The nanobody covered a mostly helical surface of its target, a DNA-binding protein, where hydrophobic side chains lay among acidic and other polar ones.

Target sequence: MGIVTREKLLQALDNIYGKKGMSRPDVEDLSDFVLSFFGYDDYVLDNVLSPAERDVFYNLEEYGILETYREEISILHGKVWRVNQWRYRKDKIDELASASADRKNETNIYDEIFKEM

Starting nanobody: QVQLQESGGGLVQPGGSLRLSCAASGTKSSIFLMGWYRQAPGKERELVASIIGRVIRYYAESVEGRFTISRDNVKNTLYLQMNSLKPEDTAMYYCRDDPNGSWGQGTQVTVSS

Co-folded model of the target and the binder:
């Protein structure tokens, strides 16, 4: 579809980062952090990120939530400006949000409890 | 506003260890991204390590395997454990609350024989 909702993003992130031990409040903070850059858009310019913020985006790319694109934008007098962007991988986000809700939450509850021991 | 205070720097021999501390005061519950930076003479500040939430840690390639970032939310303190120190690690080290952009005063680390 066209828009990544907070609910969908949160469920996808919980699927990934919950397994890594991130608490639900922290996953919610991560979701809100990402949305503070994207809003309802599909991209974020790389140059608005601090180094530490970029590390968050790299981690999200590692797990398939984001991807990078190099965009060429025509400007005055025929010149081209190259812009590095971060974009949602909507297909992966949809997959993670759906699969996590159906299978993973039920299957992993007991595994997650034992792993935290 | 977050106030930051670094400590734990000093003079150490190559191969030695130091543990840096960054005490943060003010609002803490909303800070999920913090990092350590360093600045050697004549160079720009560079990110050394960052911690996301309490779980995910990133390191500059030059320090990976030697440095460990950690966080104590009860004490509002960020740590950098530095092992196997090299002369190239000599720098002023700063902690930063990246969402706020605040810098601490820094703590000097000097690695020399």
């Amino acid at each position: 579809m066209g828009i990544v909702t907070r609910e969908k993003l949160l469920q996808a992130l919980d699927n990934i980062y919950g397994k890594k031990g991130m608490s639900r409040p922290d996953v919610e903070d991560l979701s809100d952090f990402v949305l503070s850059f994207f809003g309802y858009d599909d991209y974020v310019l790389d140059n608005v990120l601090s180094p530490a913020e970029r590390d968050v985006f790299y981690n999200l790319e590692e797990y398939g939530i984001l991807e990078t694109y190099r965009e060429e934008i025509s400007i005055l007098h025929g010149k081209v400006w190259r812009v590095n962007q971060w974009r949602y991988r909507k297909d992966k986000i949809d997959e993670l949000a759906s699969a996590s809700a159906d299978r993973k939450n039920e299957t992993n509850i007991y595994d997650e409890i034992f792993k935290e021991m | 506003q977050v106030q930051l205070q670094e400590s734990g720097g000093g003079l150490v021999q190559p191969g030695g260890s130091l543990r840096l501390s960054c005490a943060a005061s003010g609002t803490k519950s909303s800070i999920f991204l913090m990092g350590w930076y360093r600045q050697a003479p004549g160079k720009e500040r560079e990110l050394v390590a960052s911690i996301i939430g309490r779980v995910i840690r990133y390191y500059a390639e030059s320090v990976e395997g030697r440095f460990t970032i950690s966080r104590d939310n009860v004490k509002n303190t960020l740590y950098l454990q530095m092992n196997s120190l090299k002369p190239e690690d000599t720098a002023m080290y700063y902690c930063r609350d990246d969402p706020n952009g605040s810098w601490g005063q820094g703590t000097q680390v000097t690695v020399s024989s």

All structures and binding outcomes here were computed by a predictive model, not measured. Numbering runs sequentially along each chain rather than by an antibody scheme, and residues belong to the nanobody unless marked as the target's. Each step mutated the baseline, the best design up to that point.

## Step 1: CDR2

Gly53, which grazed target Asp26, went to Thr, and Tyr58, which lay against target Asp55 and hydrogen-bonded to target Asn59, went to Arg. The variant ranked lower. It could not be placed reliably, so contacts offered no explanation.

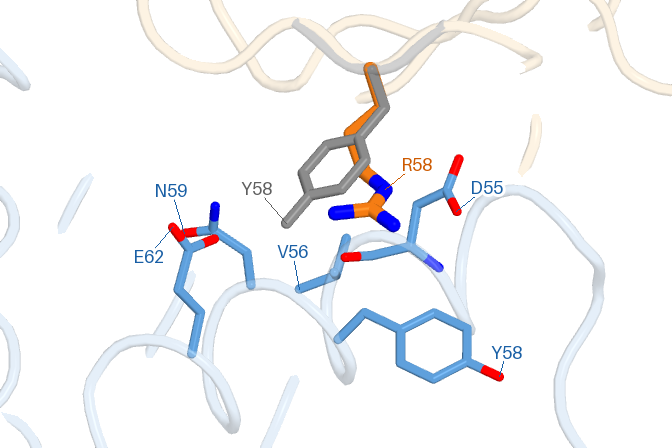
Tyr58 to Arg, overlaid on the baseline pose near target Asp55 and Asn59, with the old side chain gray, the new one orange and target residues blue. In every panel, a dashed line is a polar contact in that particular model; the discussion ignores those that don't recur across predictions.

## Step 2: CDR1

Phe32 to Tyr altered a ring resting on target Leu30 and Phe33, while Leu33 to Phe enlarged a residue touching target Ala52, Glu53 and Val56. The pair was predicted to weaken binding. No dependable pose emerged, but the added hydroxyl may have suited its hydrophobic surroundings poorly.

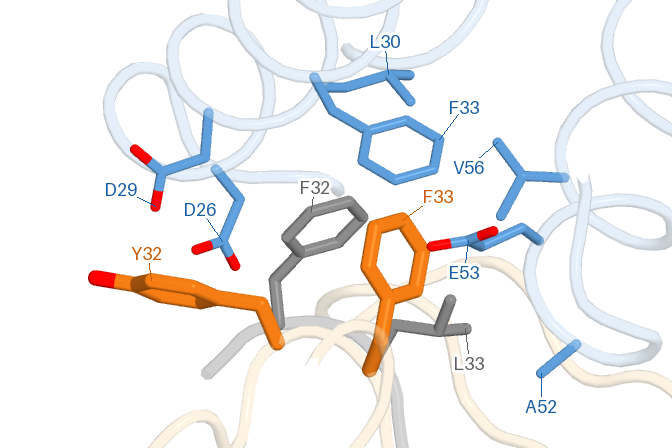
Phe32 to Tyr and Leu33 to Phe, overlaid on the baseline pose near target Leu30, Phe33 and Val56.

## Step 3: CDR2

Arg54, salt-bridged to target Asp26, became Ala, and Ile56, against target Tyr17 and Asn59, became Glu. A large predicted gain made this the baseline. Ala54 had no lasting contact, while Glu56 touched target Asn59 and hydrogen-bonded to target Tyr63. Framework Arg71 took over the bridge to target Asp26, which Phe32 now also reached, so the nanobody may have settled into a better position.

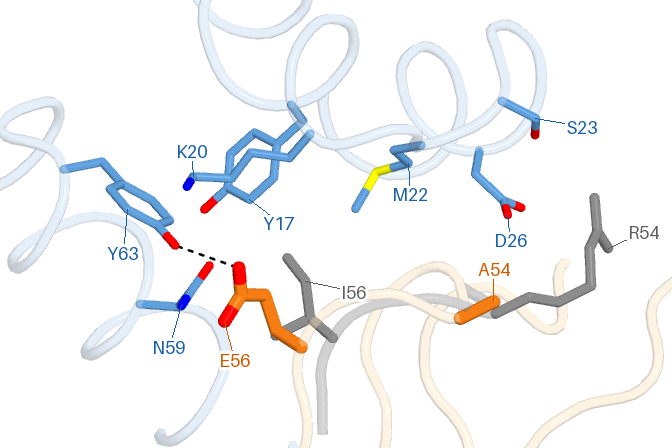
Arg54 to Ala and Ile56 to Glu, with target Tyr17, Asp26, Asn59 and Tyr63.

## Step 4: CDR1 and CDR2

Ser30 to Arg replaced a hydrogen-bond partner of target Asp29, and Ile52 to Leu reshaped a contact with target Val56 and Asn59. The design ranked higher and was carried forward. Arg30 lay on target Pro25 and bridged target Asp26 and Asp29, while Leu52 met target Met22, Leu30 and Val56. Charge pairing, hydrophobic fit or both could have helped.

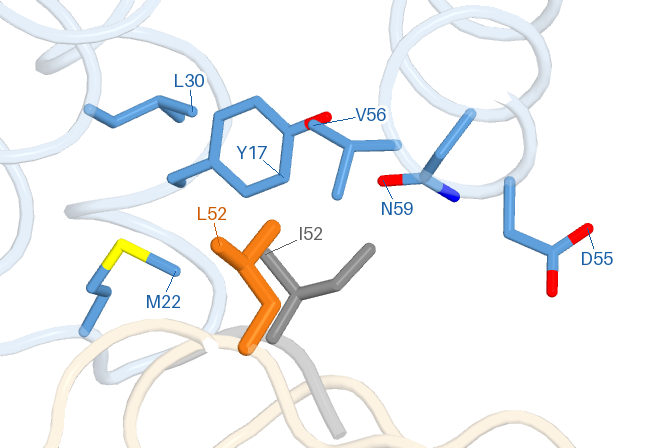
Ile52 to Leu, with target Met22, Leu30 and Val56.

## Step 5: CDR1 and CDR3

Arg30, bridging those two aspartates, went to Lys. Asp98, hydrogen-bonded to target Ser50 and touching target Ala52 and Glu53, went to Pro. By the model, the variant was far less likely to bind. Lys30 kept only the bridge to target Asp29, Pro98 made little contact, and framework Tyr37 lost its hold. Lysine probably could not span both acids, and proline cannot form aspartate's side-chain hydrogen bonds.

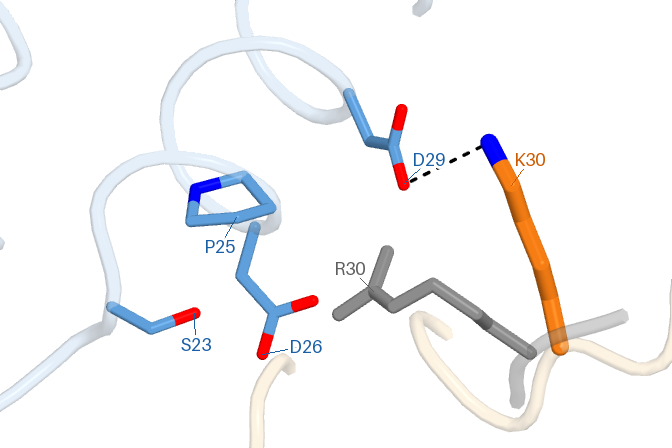
Arg30 to Lys, with target Pro25, Asp26 and Asp29.

## Step 6: CDR1 and CDR2

Arg30 to Glu reversed the charge facing the target aspartates. Ser50 to Pro and Gly53 to Ile changed marginal contacts, and Glu56 to His replaced a partner of target Tyr17, Lys20 and Tyr63. The predicted loss was large. There was no reliable pose, though repulsion at Glu30 and backbone strain from proline were plausible causes.

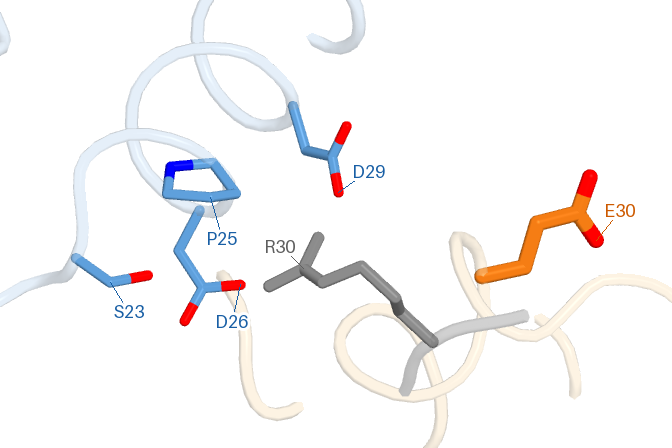
Arg30 to Glu, overlaid on the baseline pose near target Asp26 and Asp29.

## Step 7: CDR2 and CDR3

Leu52, against target Met22, Leu30 and Val56, became Trp, and Tyr58, against target Asp55 and Asn59, became Asp. Gly53 to Glu and Arg96 to Ser changed residues that scarcely reached the target. This ranked far lower, and its placement was uncertain. Tryptophan may have been too bulky, and the other mutations all made the nanobody more negative opposite an acidic surface.

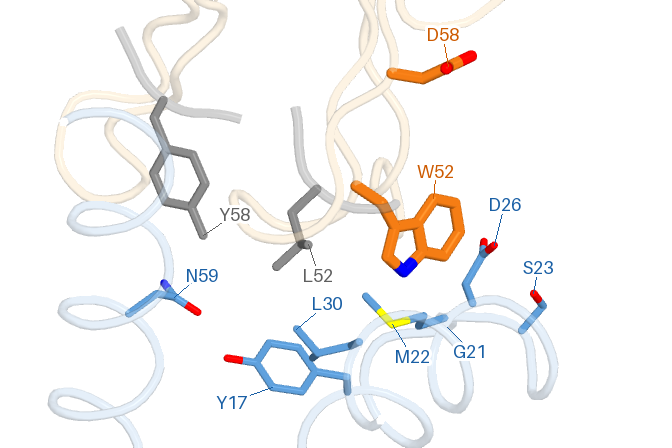
Leu52 to Trp and Tyr58 to Asp, with target Met22, Leu30 and Asn59.

## Step 8: CDR3

Asp98 to Glu lengthened the side chain beside target Ser50, Ala52 and Glu53, and Asn100 to Ser changed a residue without stable contacts. The pair was predicted to strengthen binding and was kept. Glu98 retained the hydrogen bond to target Ser50 but sat near the like charge of target Glu53, and Ser100 stayed free. These contacts did not explain the gain.

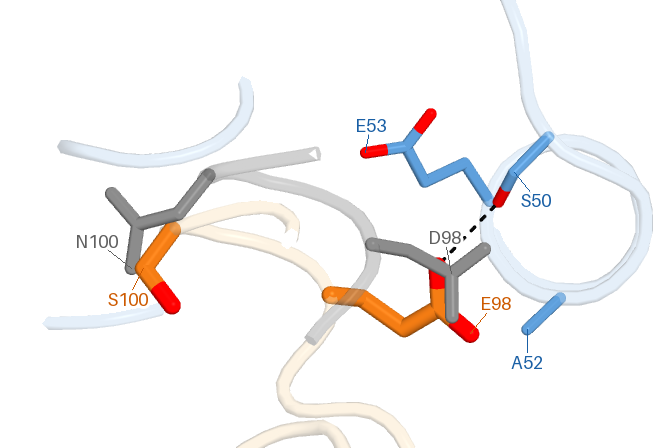
Asp98 to Glu and Asn100 to Ser, with target Ser50, Ala52 and Glu53.

## Step 9: all three CDRs

Leu33, on target Phe33 and Val56, went to Phe, and Glu56, engaging target Tyr17, Lys20 and Tyr63, returned to Ile. Arg57 to Ile and Pro99 to Arg changed residues with little or no contact. The result was more likely to bind, by the model, and became the baseline.

The nanobody's Phe33 covered target Phe33, Ala52, Glu53 and Val56, and Ile56 nestled among target Tyr17, Met22, Val56 and Asn59. Arg99 bridged to target Asp29, while Ile57 only brushed target Asp55. Broader packing and the new charge pair probably contributed, though no mutation was isolated.

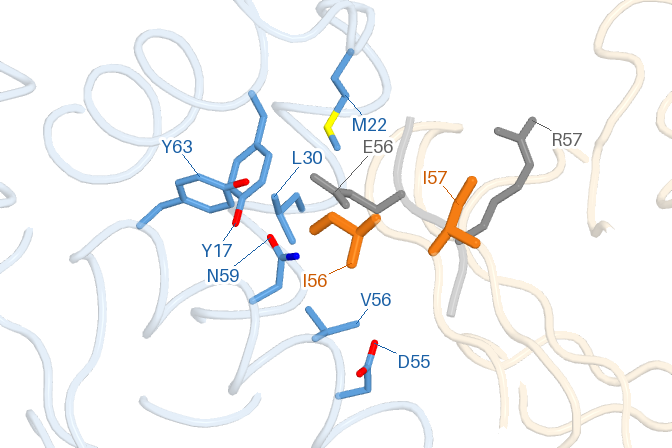
Glu56 to Ile and Arg57 to Ile, with target Tyr17, Met22, Asp55 and Val56.

## Step 10: CDR1 and CDR2

Phe33 to Tyr added a hydroxyl to the ring spanning target Phe33, Ala52, Glu53 and Val56, and Val55 to Met extended a residue on target Lys20 and Met22. Binding was predicted to weaken sharply. Met55 kept the same partners, but Tyr33 touched only target Phe33, suggesting that the hydroxyl did not fit against the helix.

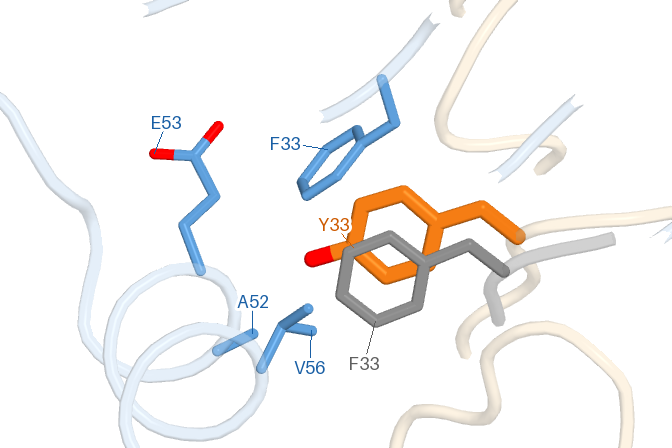
Phe33 to Tyr, with target Phe33, Ala52, Glu53 and Val56.

## Step 11: CDR1 and CDR2

Lys28, which had no regular partner, became Gly, and Tyr58, by now touching only target Asp55, became Asn. The ranking barely moved, and the baseline stayed. Asn58 preserved that contact and Gly28 made none, so the aromatic ring seemed dispensable here.

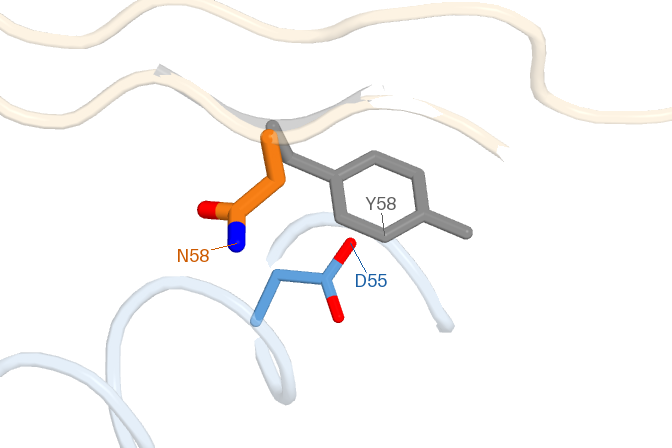
Tyr58 to Asn, with target Asp55.

## Step 12: CDR1 and CDR2

Arg30 to Tyr replaced the partner of target Asp26 and Asp29. Phe33 to Leu and Leu52 to Tyr changed residues sharing target Val56, and Tyr58 to Glu changed the contact with target Asp55. The variant ranked far lower. Tyr30 disengaged, Leu33 missed target Phe33, and Glu58 approached the like-charged target Glu62. Tyr52 lay on target Leu30 and Phe33 while Phe32 lost both, perhaps crowded out.

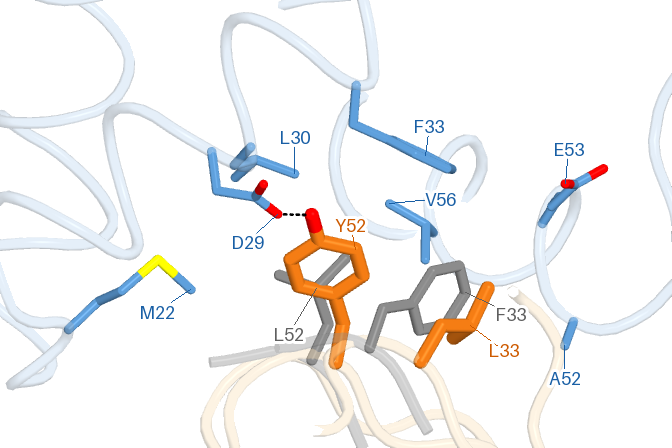
Phe33 to Leu and Leu52 to Tyr, with target Leu30, Phe33 and Val56.

## Step 13: CDR2 and CDR3

Tyr58 to Asn, beside target Asp55, was paired with Gly101 to Lys at a position without steady contacts. Predicted binding was about unchanged, and neither was kept. Asn58 held the same contact, and Lys101 bridged to target Glu53, possibly too exposed to water to add much.

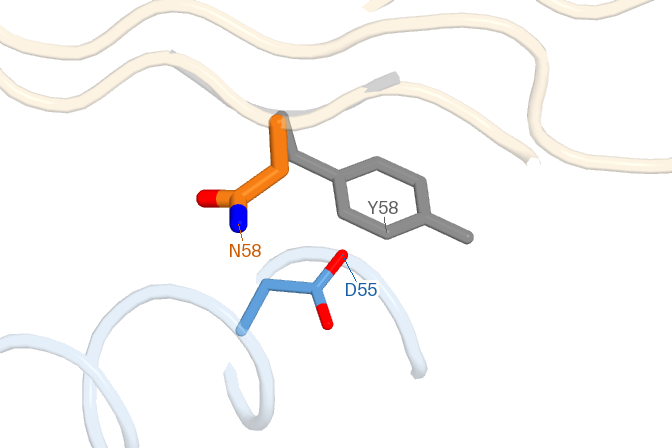
Tyr58 to Asn beside target Asp55.

## Step 14: CDR1 and CDR2

Phe32, lying across target Asp26, Asp29, Leu30 and Phe33, went to His, and Val55, on target Lys20 and Met22, went to Ile. A predicted loss followed. Ile55 kept its partners and added target Gly21. His32 hydrogen-bonded to target Asp26 but left target Leu30 and Phe33, probably a poor exchange for hydrophobic packing.

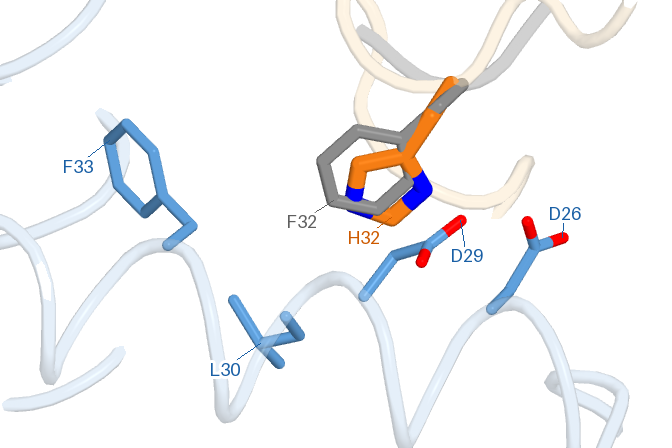
Phe32 to His, with target Asp26, Asp29, Leu30 and Phe33.

## Step 15: CDR1 and CDR2

Ile31, without a stable contact, became Leu, and Ile56, among target Tyr17, Met22, Val56 and Asn59, became Asn. The model made this far less likely to bind. Leu31 remained unengaged. Asn56 hydrogen-bonded to target Asp55 and Asn59 but gave up the hydrophobic partners, which likely mattered more in this baseline, although Glu had been accommodated earlier.

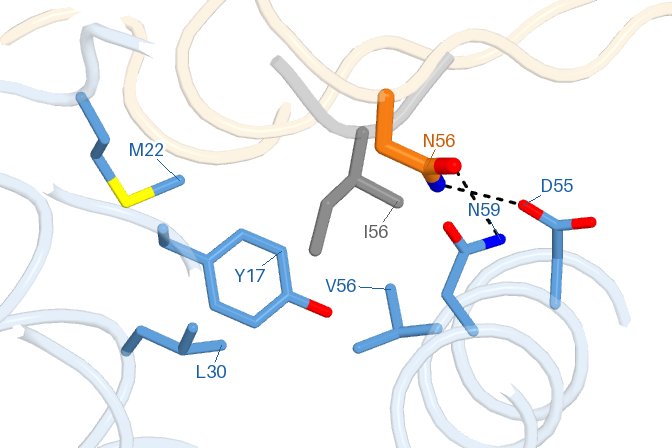
Ile56 to Asn, with target Tyr17, Met22, Asp55 and Asn59.

## Step 16: CDR1 and CDR3

Phe32 to Tyr, over target Leu30 and Phe33 and the nearby aspartates, accompanied Glu98 to Pro, beside target Ala52. They produced a large predicted loss and no trustworthy pose. Each replacement had appeared in an earlier lower-ranked variant, so either could have been responsible.

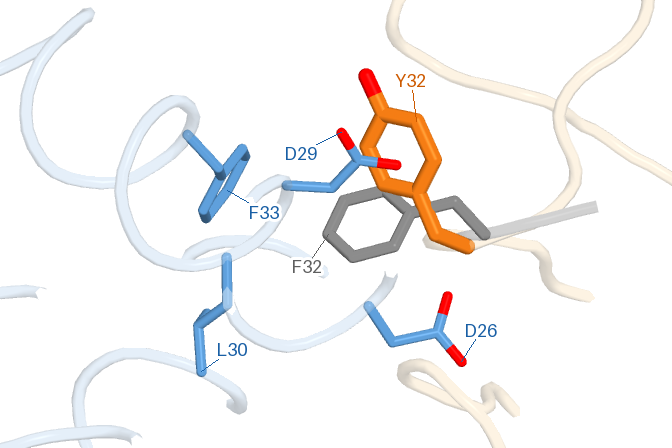
Phe32 to Tyr, overlaid on the baseline pose near target Leu30 and Phe33.

## Step 17: CDR1 and CDR2

Ser29, with no consistent contact, went to Val, and Tyr58, on target Asp55, went to Asn. The variant ranked about level and was not adopted. Val29 found no partner and Asn58 still met target Asp55, again suggesting tolerant positions.

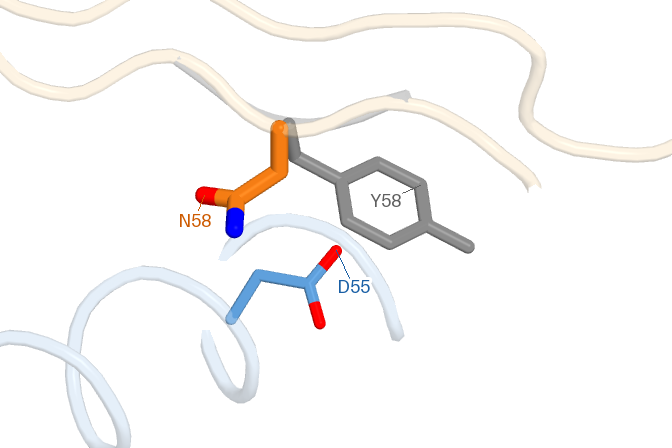
Tyr58 to Asn next to target Asp55.

## The best design

The design from step 9 was best overall, ranking far higher than the start with a confidently predicted interface. It carried Ser30 to Arg, Leu33 to Phe, Ile52 to Leu, Arg54 to Ala, Arg57 to Ile, Asp98 to Glu, Pro99 to Arg and Asn100 to Ser.

Final nanobody: QVQLQESGGGLVQPGGSLRLSCAASGTKSRIFFMGWYRQAPGKERELVASILGAVIIYYAESVEGRFTISRDNVKNTLYLQMNSLKPEDTAMYYCRDERSGSWGQGTQVTVSS

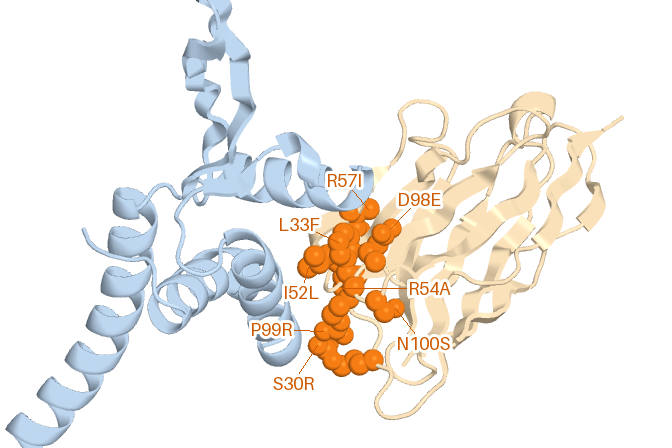
The final complex, with the target pale blue, the nanobody pale orange and side chains that differ from the start as orange spheres.

## What the target wanted

The predictions favored a hydrophobic center: Phe32 on target Leu30 and Phe33, the nanobody's Phe33 reaching target Ala52 and Val56, Leu52 on target Leu30 and Val56, and Ile56 against target Tyr17 and Met22. Beside it they favored positive charge, with Arg30, Arg71 and Arg99 around target Asp26 and Asp29. Leu47, Val55 and Glu98 supplied further contacts, and position 58 accepted Tyr or Asn.

Because mutations came in groups, the warnings are inferences. The predictions disfavored variants with more polar rings at 32 or 33, large aromatics at 52, Asn at 56, Pro at 98, or Lys, Glu or Tyr replacing Arg30. New hydrogen bonds at 32 and 56 did not appear to repay lost packing in the final hydrophobic center.